Researcher: The target is a thioesterase domain-containing protein from Alphaproteobacteria: MDNKKTNTDFLDNGYSIPYPEDPFEMNSGPFYVGEGNNGETIVSLEVTRTQCNSGLVAHGGLLMTLADLAVCHEAIKNLENVRALTVSLTANFLKPADEGTLLKAFPKINHRTKRTAFMEAYILADEEKVFTCTSVIRLISSA

The starting minibinder is: SSSSVVSDEQLLAVIEKLREKGDFKNLDPKKNPNSVKEFISTLRAFLQMSESGYLKNGGKLSEDDELFLKDVLSYYAKDMGVEEFLEAVLEASQ

In silico complex, binder last:
Amino acid sequence: MDNKKTNTDFLDNGYSIPYPEDPFEMNSGPFYVGEGNNGETIVSLEVTRTQCNSGLVAHGGLLMTLADLAVCHEAIKNLENVRALTVSLTANFLKPADEGTLLKAFPKINHRTKRTAFMEAYILADEEKVFTCTSVIRLISSA
Amino acid sequence: SSSSVVSDEQLLAVIEKLREKGDFKNLDPKKNPNSVKEFISTLRAFLQMSESGYLKNGGKLSEDDELFLKDVLSYYAKDMGVEEFLEAVLEASQ
Repeated sequence: MDNKKTNTDFLDNGYSIPYPEDPFEMNSGPFYVGEGNNGETIVSLEVTRTQCNSGLVAHGGLLMTLADLAVCHEAIKNLENVRALTVSLTANFLKPADEGTLLKAFPKINHRTKRTAFMEAYILADEEKVFTCTSVIRLISSA
Repeated sequence: SSSSVVSDEQLLAVIEKLREKGDFKNLDPKKNPNSVKEFISTLRAFLQMSESGYLKNGGKLSEDDELFLKDVLSYYAKDMGVEEFLEAVLEASQ
């Protein structure tokens, strides 16, 4: 009943859907990108039933999708005509996240060159860390 | 028939051999446990790509692939050159 209200809350609070043309992200999400008080990128959603496994906790694939979106978006958001290609993403699933919890992914650029971004991220579920990852991303210029 | 794909064990052996020379002196699995796993995963993925899979046949990397590998090596192993790494991989694959 409140899923519609929760989605409106993200949009009313300055969050946006970063890639509305992405059919996988729209079908598995939507995911909402916003900024924290220090300008840091946050990618967030509230876990719905269809995003859970049979134990009614957030599916590991949902967490992987959220993390991949977060690190790729952060790697390219200030670059023009560049797309991100994930070469590797290494994840640790630390704790389950129940249906209805608020997930927040916090990506970080550890190092970036013209062609490569070395990223990390963690995910909080209602202030508890449930997931960590590192990722290596190729930055590909669009012709 | 011989494989053109370097196994995880062969890649770890290359890294350990180069670490004995001091080339990977800044990798510390206790300080950054995910860094070692990510490094190995990235190198394995890179070596399995069709362009880099020709390393066993004496093939050369494209400029973009060479620069990517250079970035990866520089980030994880500050004193390692691309040619030195590729030679060690080829040697270990035999």

Modeller: All structures and binding outcomes here are computed, with no experiment behind them.

Researcher: Would the binder mutations V14→L, K25→E, N34→A and K60→E tighten or loosen its grip?

Modeller: Loosen it, by prediction, leaving no reliable pose. Only N34 was near the target, grazing its N92, so the contacts don't explain the loss.

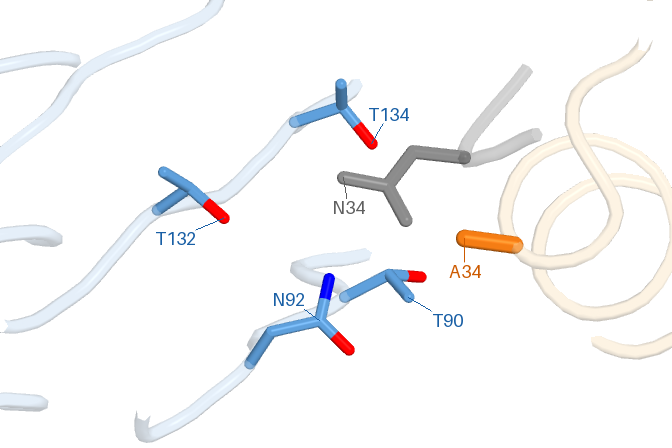
N34→A overlaid on the earlier pose, with the old side chain gray, the new one orange, and target T90, N92 and T134 blue. Here and below, any dashes link polar atoms that lie close in one sampled model; the text counts only contacts that most of the models share.

Researcher: Is a variant with D64→S, D65→Y, V72→E and Y76→L worth synthesizing for tighter binding?

Modeller: No, it is predicted to bind far worse, with no dependable pose. It removes D65's salt bridge to target R138 and alters both V72 and Y76, which rested against target F118. A charge beside that ring may be costly.

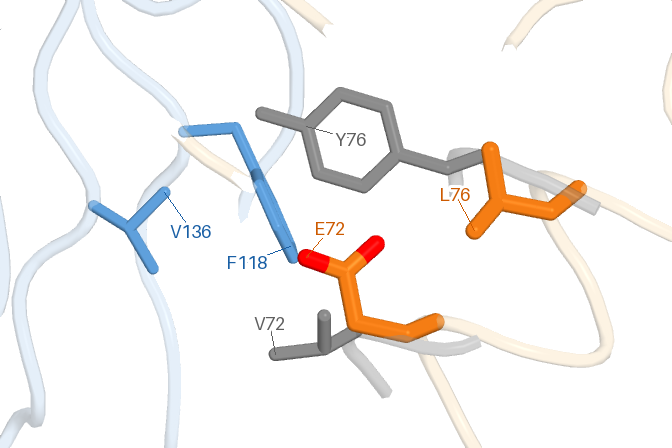
V72→E and Y76→L overlaid on the earlier pose, near target F118 and V136.

Researcher: If we make N34→L, E38→K, Y75→M and Y76→F, do we lose affinity?

Modeller: Yes, predicted affinity falls sharply, and the placement becomes uncertain. E38 hydrogen-bonded to target S88, T90 and T134, and lysine cannot accept such bonds. Y75's ring, which lay against target H111 and F118, also goes.

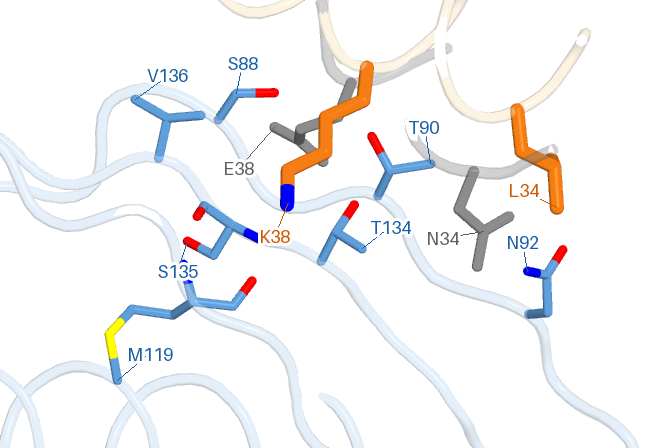
E38→K and N34→L overlaid on the earlier pose, near target S88, T90, N92 and T134.

Researcher: What would E38→R, D64→S, D71→N and Y76→Q do to the grip?

Modeller: Loosen it greatly in the model, with no convincing pose. Another long, positive side chain at 38 may fit poorly, but D71's hydrogen bonds to target T113 and T116 could suffer too.

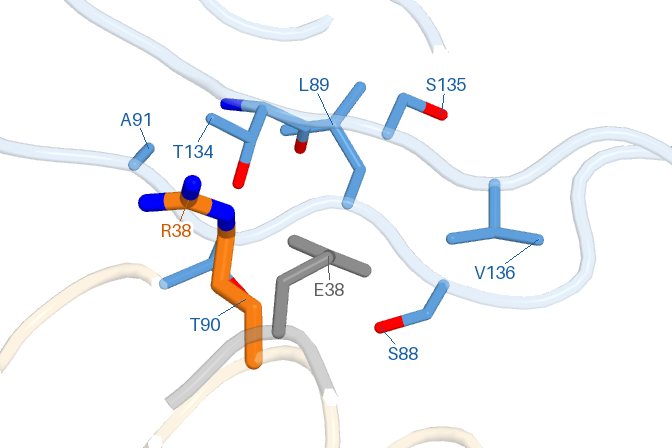
E38→R overlaid on the earlier pose, near target S88, T90 and T134.

Researcher: Is E38→T with S50→T, A77→G and K78→G worth making?

Modeller: Yes, predicted binding is far better, and this becomes the reference we build on. T38 hydrogen-bonds to target T90 and sits against T134, giving up glutamate's wider network, while binder Y76 eases off target F118. A neutral side chain may be cheaper to bury on these uncharged strands, though the other mutations, all without lasting target contact, could contribute.

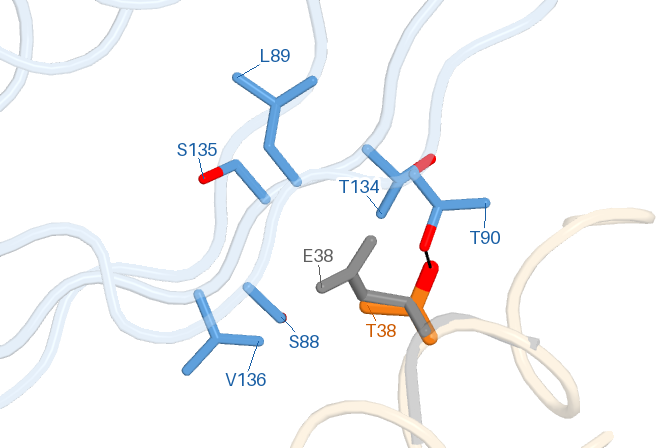
E38→T beside target S88, T90 and T134.

Researcher: Do S3→I, D23→K, T38→E and T50→V cost affinity?

Modeller: Yes, computed affinity falls. The restored glutamate hydrogen-bonds to target T134 and touches V136, but loses threonine's bond to T90. The other sites lie off the interface, which supports a neutral residue at 38 without proving the case.

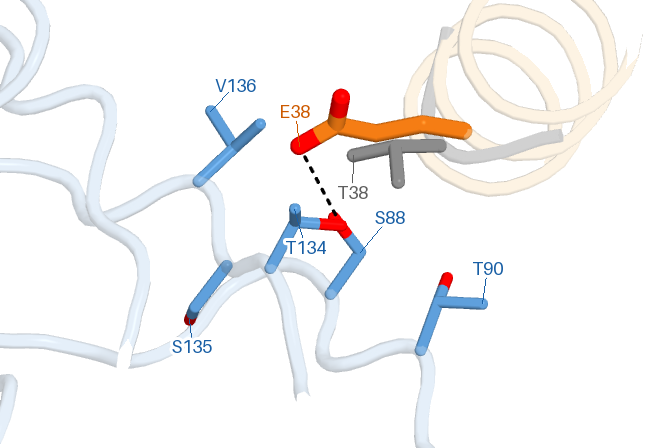
T38→E beside target T90, T134 and V136.

Researcher: Would T38→Q, T50→P, E83→A and V89→F tighten or loosen the hold?

Modeller: Neither, likely: the prediction is about level, so the reference stays. Q38, the only mutated residue in contact, hydrogen-bonds to target S88, T90, T134 and the S135 backbone. Binder S41 replaces T42 in bonding to S88. A longer neutral side chain seems tolerated, but the richer network brings no evident gain.

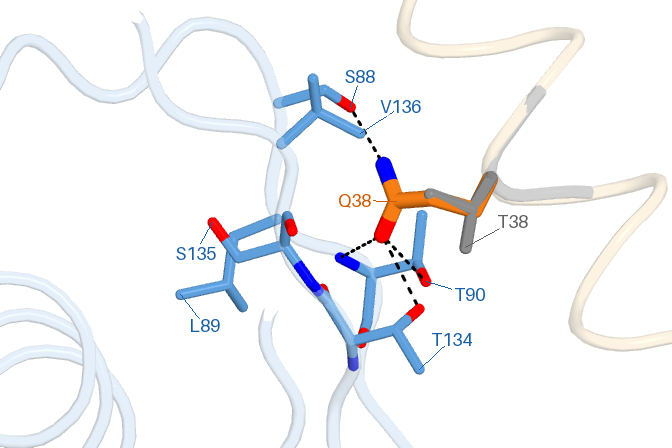
T38→Q beside target S88, T90, T134 and S135.

Researcher: Should I synthesize the K37→N, S41→L, D65→A and L67→F variant?

Modeller: No, it is expected to bind far worse. A65 cannot pair with target R138, binder D64 loses its backbone hydrogen bond to that arginine, and N37 only brushes target T90, where lysine nestled. L41 remains marginal and F67 still meets target R115, so I suspect the losses at R138 most.

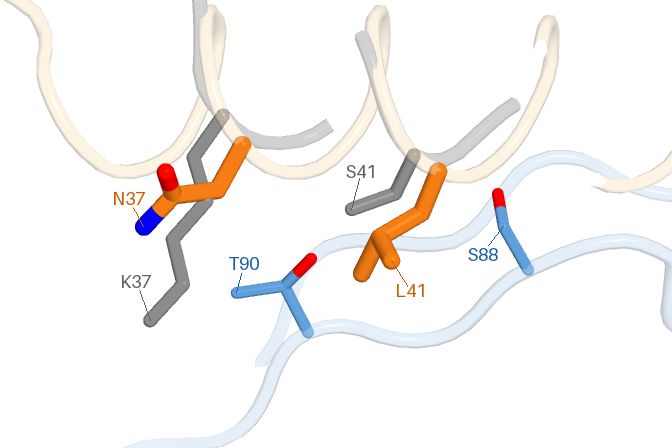
S41→L and K37→N beside target S88 and T90.

Researcher: With K37→G, S41→D, D65→E and F68→R, do we lose affinity?

Modeller: Yes, modelled affinity drops steeply. F68 lay among target V87, T116, V136 and R138. R68 reaches the target backbone at R115 and L139 but puts positive charge beside R138. The pose shifts, E65 makes no salt bridge despite its charge, and binder D64 lets go of both arginines. That patch probably prefers a nonpolar ring.

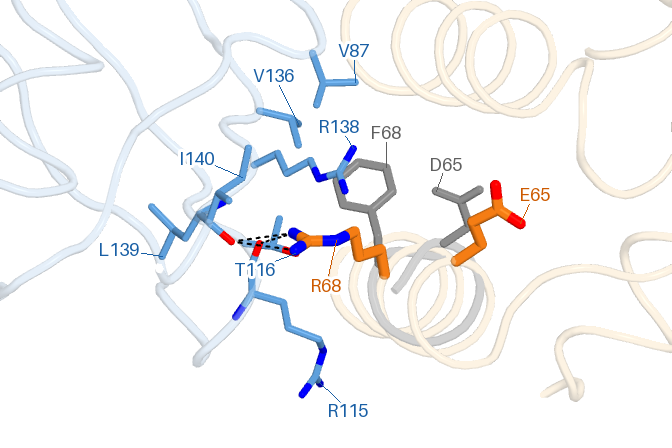
F68→R and D65→E beside target V87, R115, R138 and L139.

Researcher: How would T42→N, D65→Y, Y75→V and Y76→K affect the grip?

Modeller: They are predicted to weaken it greatly, and no trustworthy pose emerges. T42 offered a hydrogen bond to target S88 and packing against V136, a combination suited to threonine's hydroxyl and methyl. D65's charge and Y75's ring vanish too, so the blame cannot be assigned.

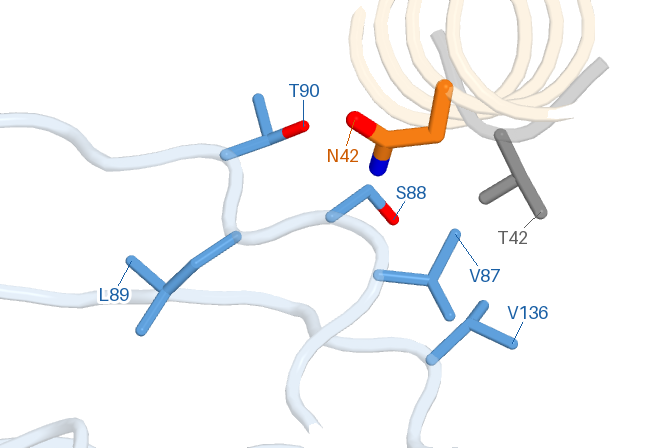
T42→N overlaid on the earlier pose, near target S88 and V136.

Researcher: Is N32→D with N34→S, D64→E and F68→W a candidate for tighter binding?

Modeller: No, it is predicted to bind worse. S34 gains a hydrogen bond to target N92, but D32 swaps a bond to target E120 for likely repulsion. E64 loses aspartate's links to target R115 and R138, while the bulkier W68 bonds to target T116 but leaves V136.

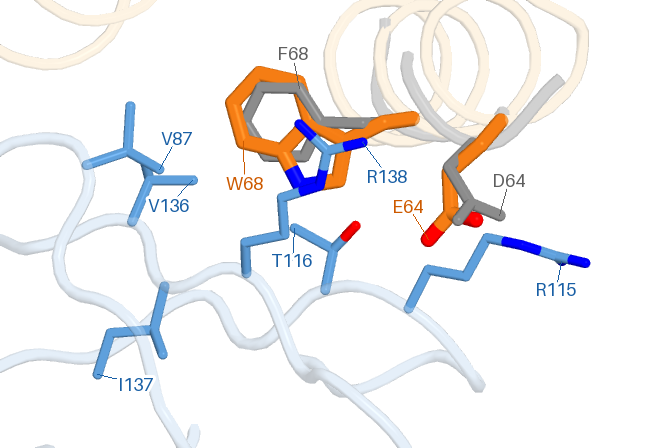
F68→W and D64→E beside target R115, T116, V136 and R138.

Researcher: If we make L18→Y, N34→E, M49→Q and D79→G, does affinity fall?

Modeller: No, we gain predicted affinity, and this becomes the reference. E34 hydrogen-bonds to target N92, which the shorter asparagine only grazed. Q49 gives up a faint touch on target V87, and the other two stay off the interface. The added reach plausibly helps, though this round doesn't isolate it.

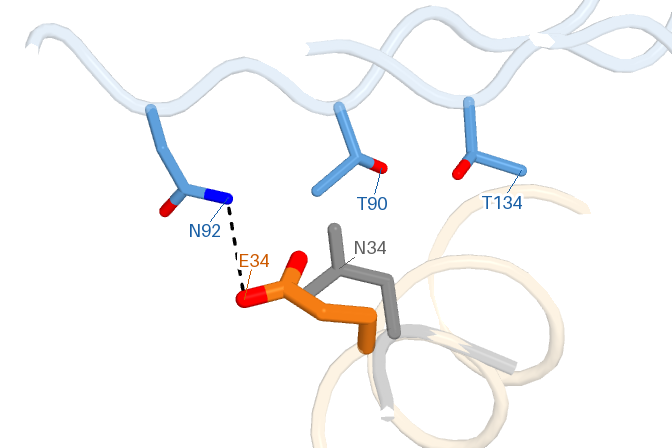
N34→E beside target T90, N92 and T134.

Researcher: Would E34→M, A45→Y, D64→G and Y76→R tighten or loosen the grip?

Modeller: Loosen it severely, by prediction, with no settled pose. Methionine is a poor substitute for E34's bond to target N92. Tyrosine may crowd target V87 where A45 fitted, and glycine may destabilize the binder's third helix.

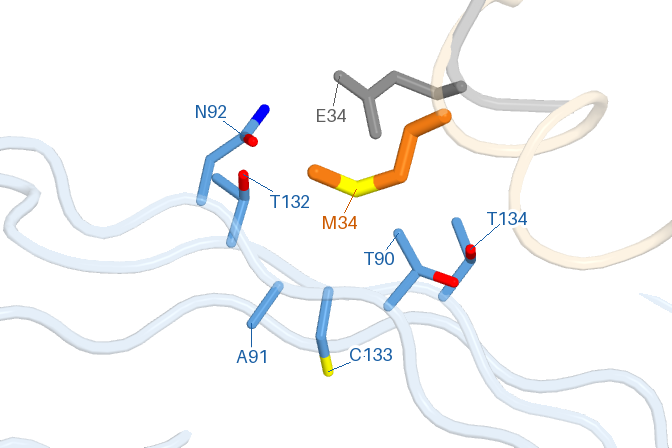
E34→M beside target T90, N92 and T134.

Researcher: Does D65→L with L67→F, D71→E and Y76→F merit synthesis?

Modeller: No, computed binding is far worse. Target R138 loses its links to binder D65 and D64. E71 keeps the hydrogen bonds to target T113 and T116 but lacks D71's salt bridge to R115, which F67 still leans on. Rearranged hydrogen bonds along the binder's second helix apparently cannot make up for the lost charge pairs.

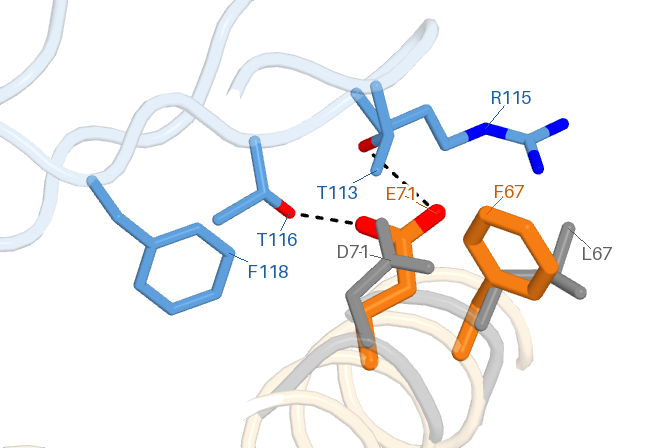
D71→E and L67→F beside target T113, R115 and T116.

Researcher: Do we give up affinity with K37→S, D65→I, D71→N and Y75→Q?

Modeller: Yes, predicted affinity plunges, and the pose is unresolved. The acids that paired with target R138 and R115 are gone, which probably matters. Packing by K37 on target T90, and by Y75 on target H111 and F118, may also suffer.

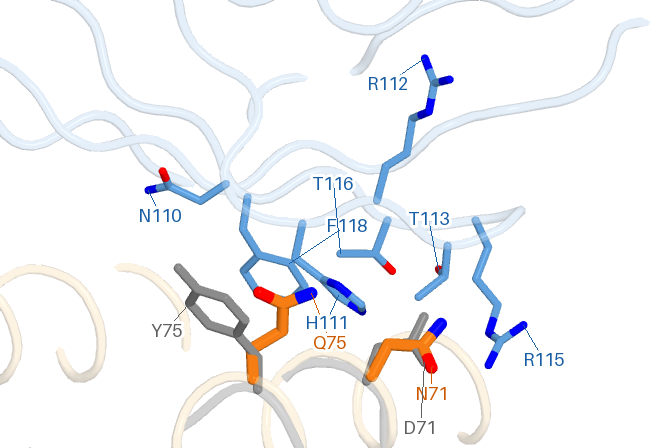
D71→N and Y75→Q overlaid on the earlier pose, near target H111, T113, R115 and F118.

Researcher: Would S41→T, A45→L, D71→N and Y76→R strengthen or weaken the hold?

Modeller: Weaken it greatly in the model, again without a credible pose. Asparagine cannot form D71's salt bridge to target R115, leucine may be too large beside target V87, and R76 would bring charge near target F118 and V136.

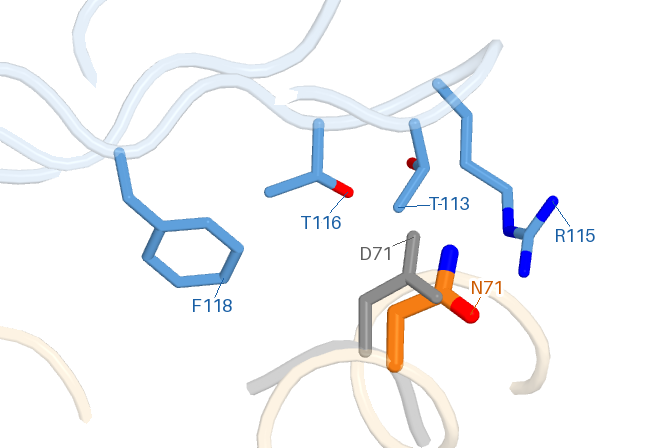
D71→N overlaid on the earlier pose, near target T113, R115 and T116.

Researcher: Which design comes out best overall?

Modeller: The one carrying E38→T, S50→T, A77→G and K78→G, plus L18→Y, N34→E, M49→Q and D79→G. It is predicted to bind far better than the start, with a confidently modelled interface: SSSSVVSDEQLLAVIEKYREKGDFKNLDPKKNPESVKTFISTLRAFLQQTESGYLKNGGKLSEDDELFLKDVLSYYGGGMGVEEFLEAVLEASQ

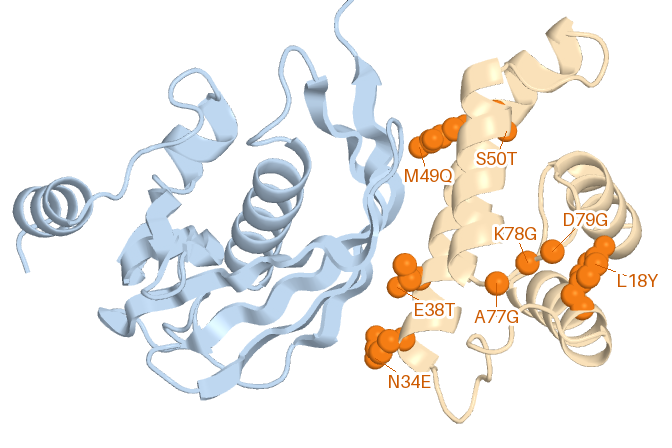
The final complex, with the target pale blue, the binder pale orange and side chains that differ from the start as orange spheres.

Researcher: What does this target want from a binder?

Modeller: Mutations always came in groups, so individual preferences are inferred. On the binder's second helix, the predictions favor hydrogen-bonding side chains facing the target's strands: E34 for N92, neutral threonine or glutamine at 38 for T90 and T134, and T42 for S88. K37 rests on target T90, and the small A45 on target V87.

On the third helix, they favor aspartates at 64, 65 and 71 for target R138 and R115, with L67 alongside R115. They also favor phenylalanine at 68 against target V87 and V136, and the nonpolar surfaces of V72 and Y75 over target F118.

They argue against charge at 38, 68, 72 or 76, an acid at 32 near target E120, and bulk at 45. Replacing the third-helix aspartates looks risky too, since even glutamate there appeared only in variants predicted to bind worse.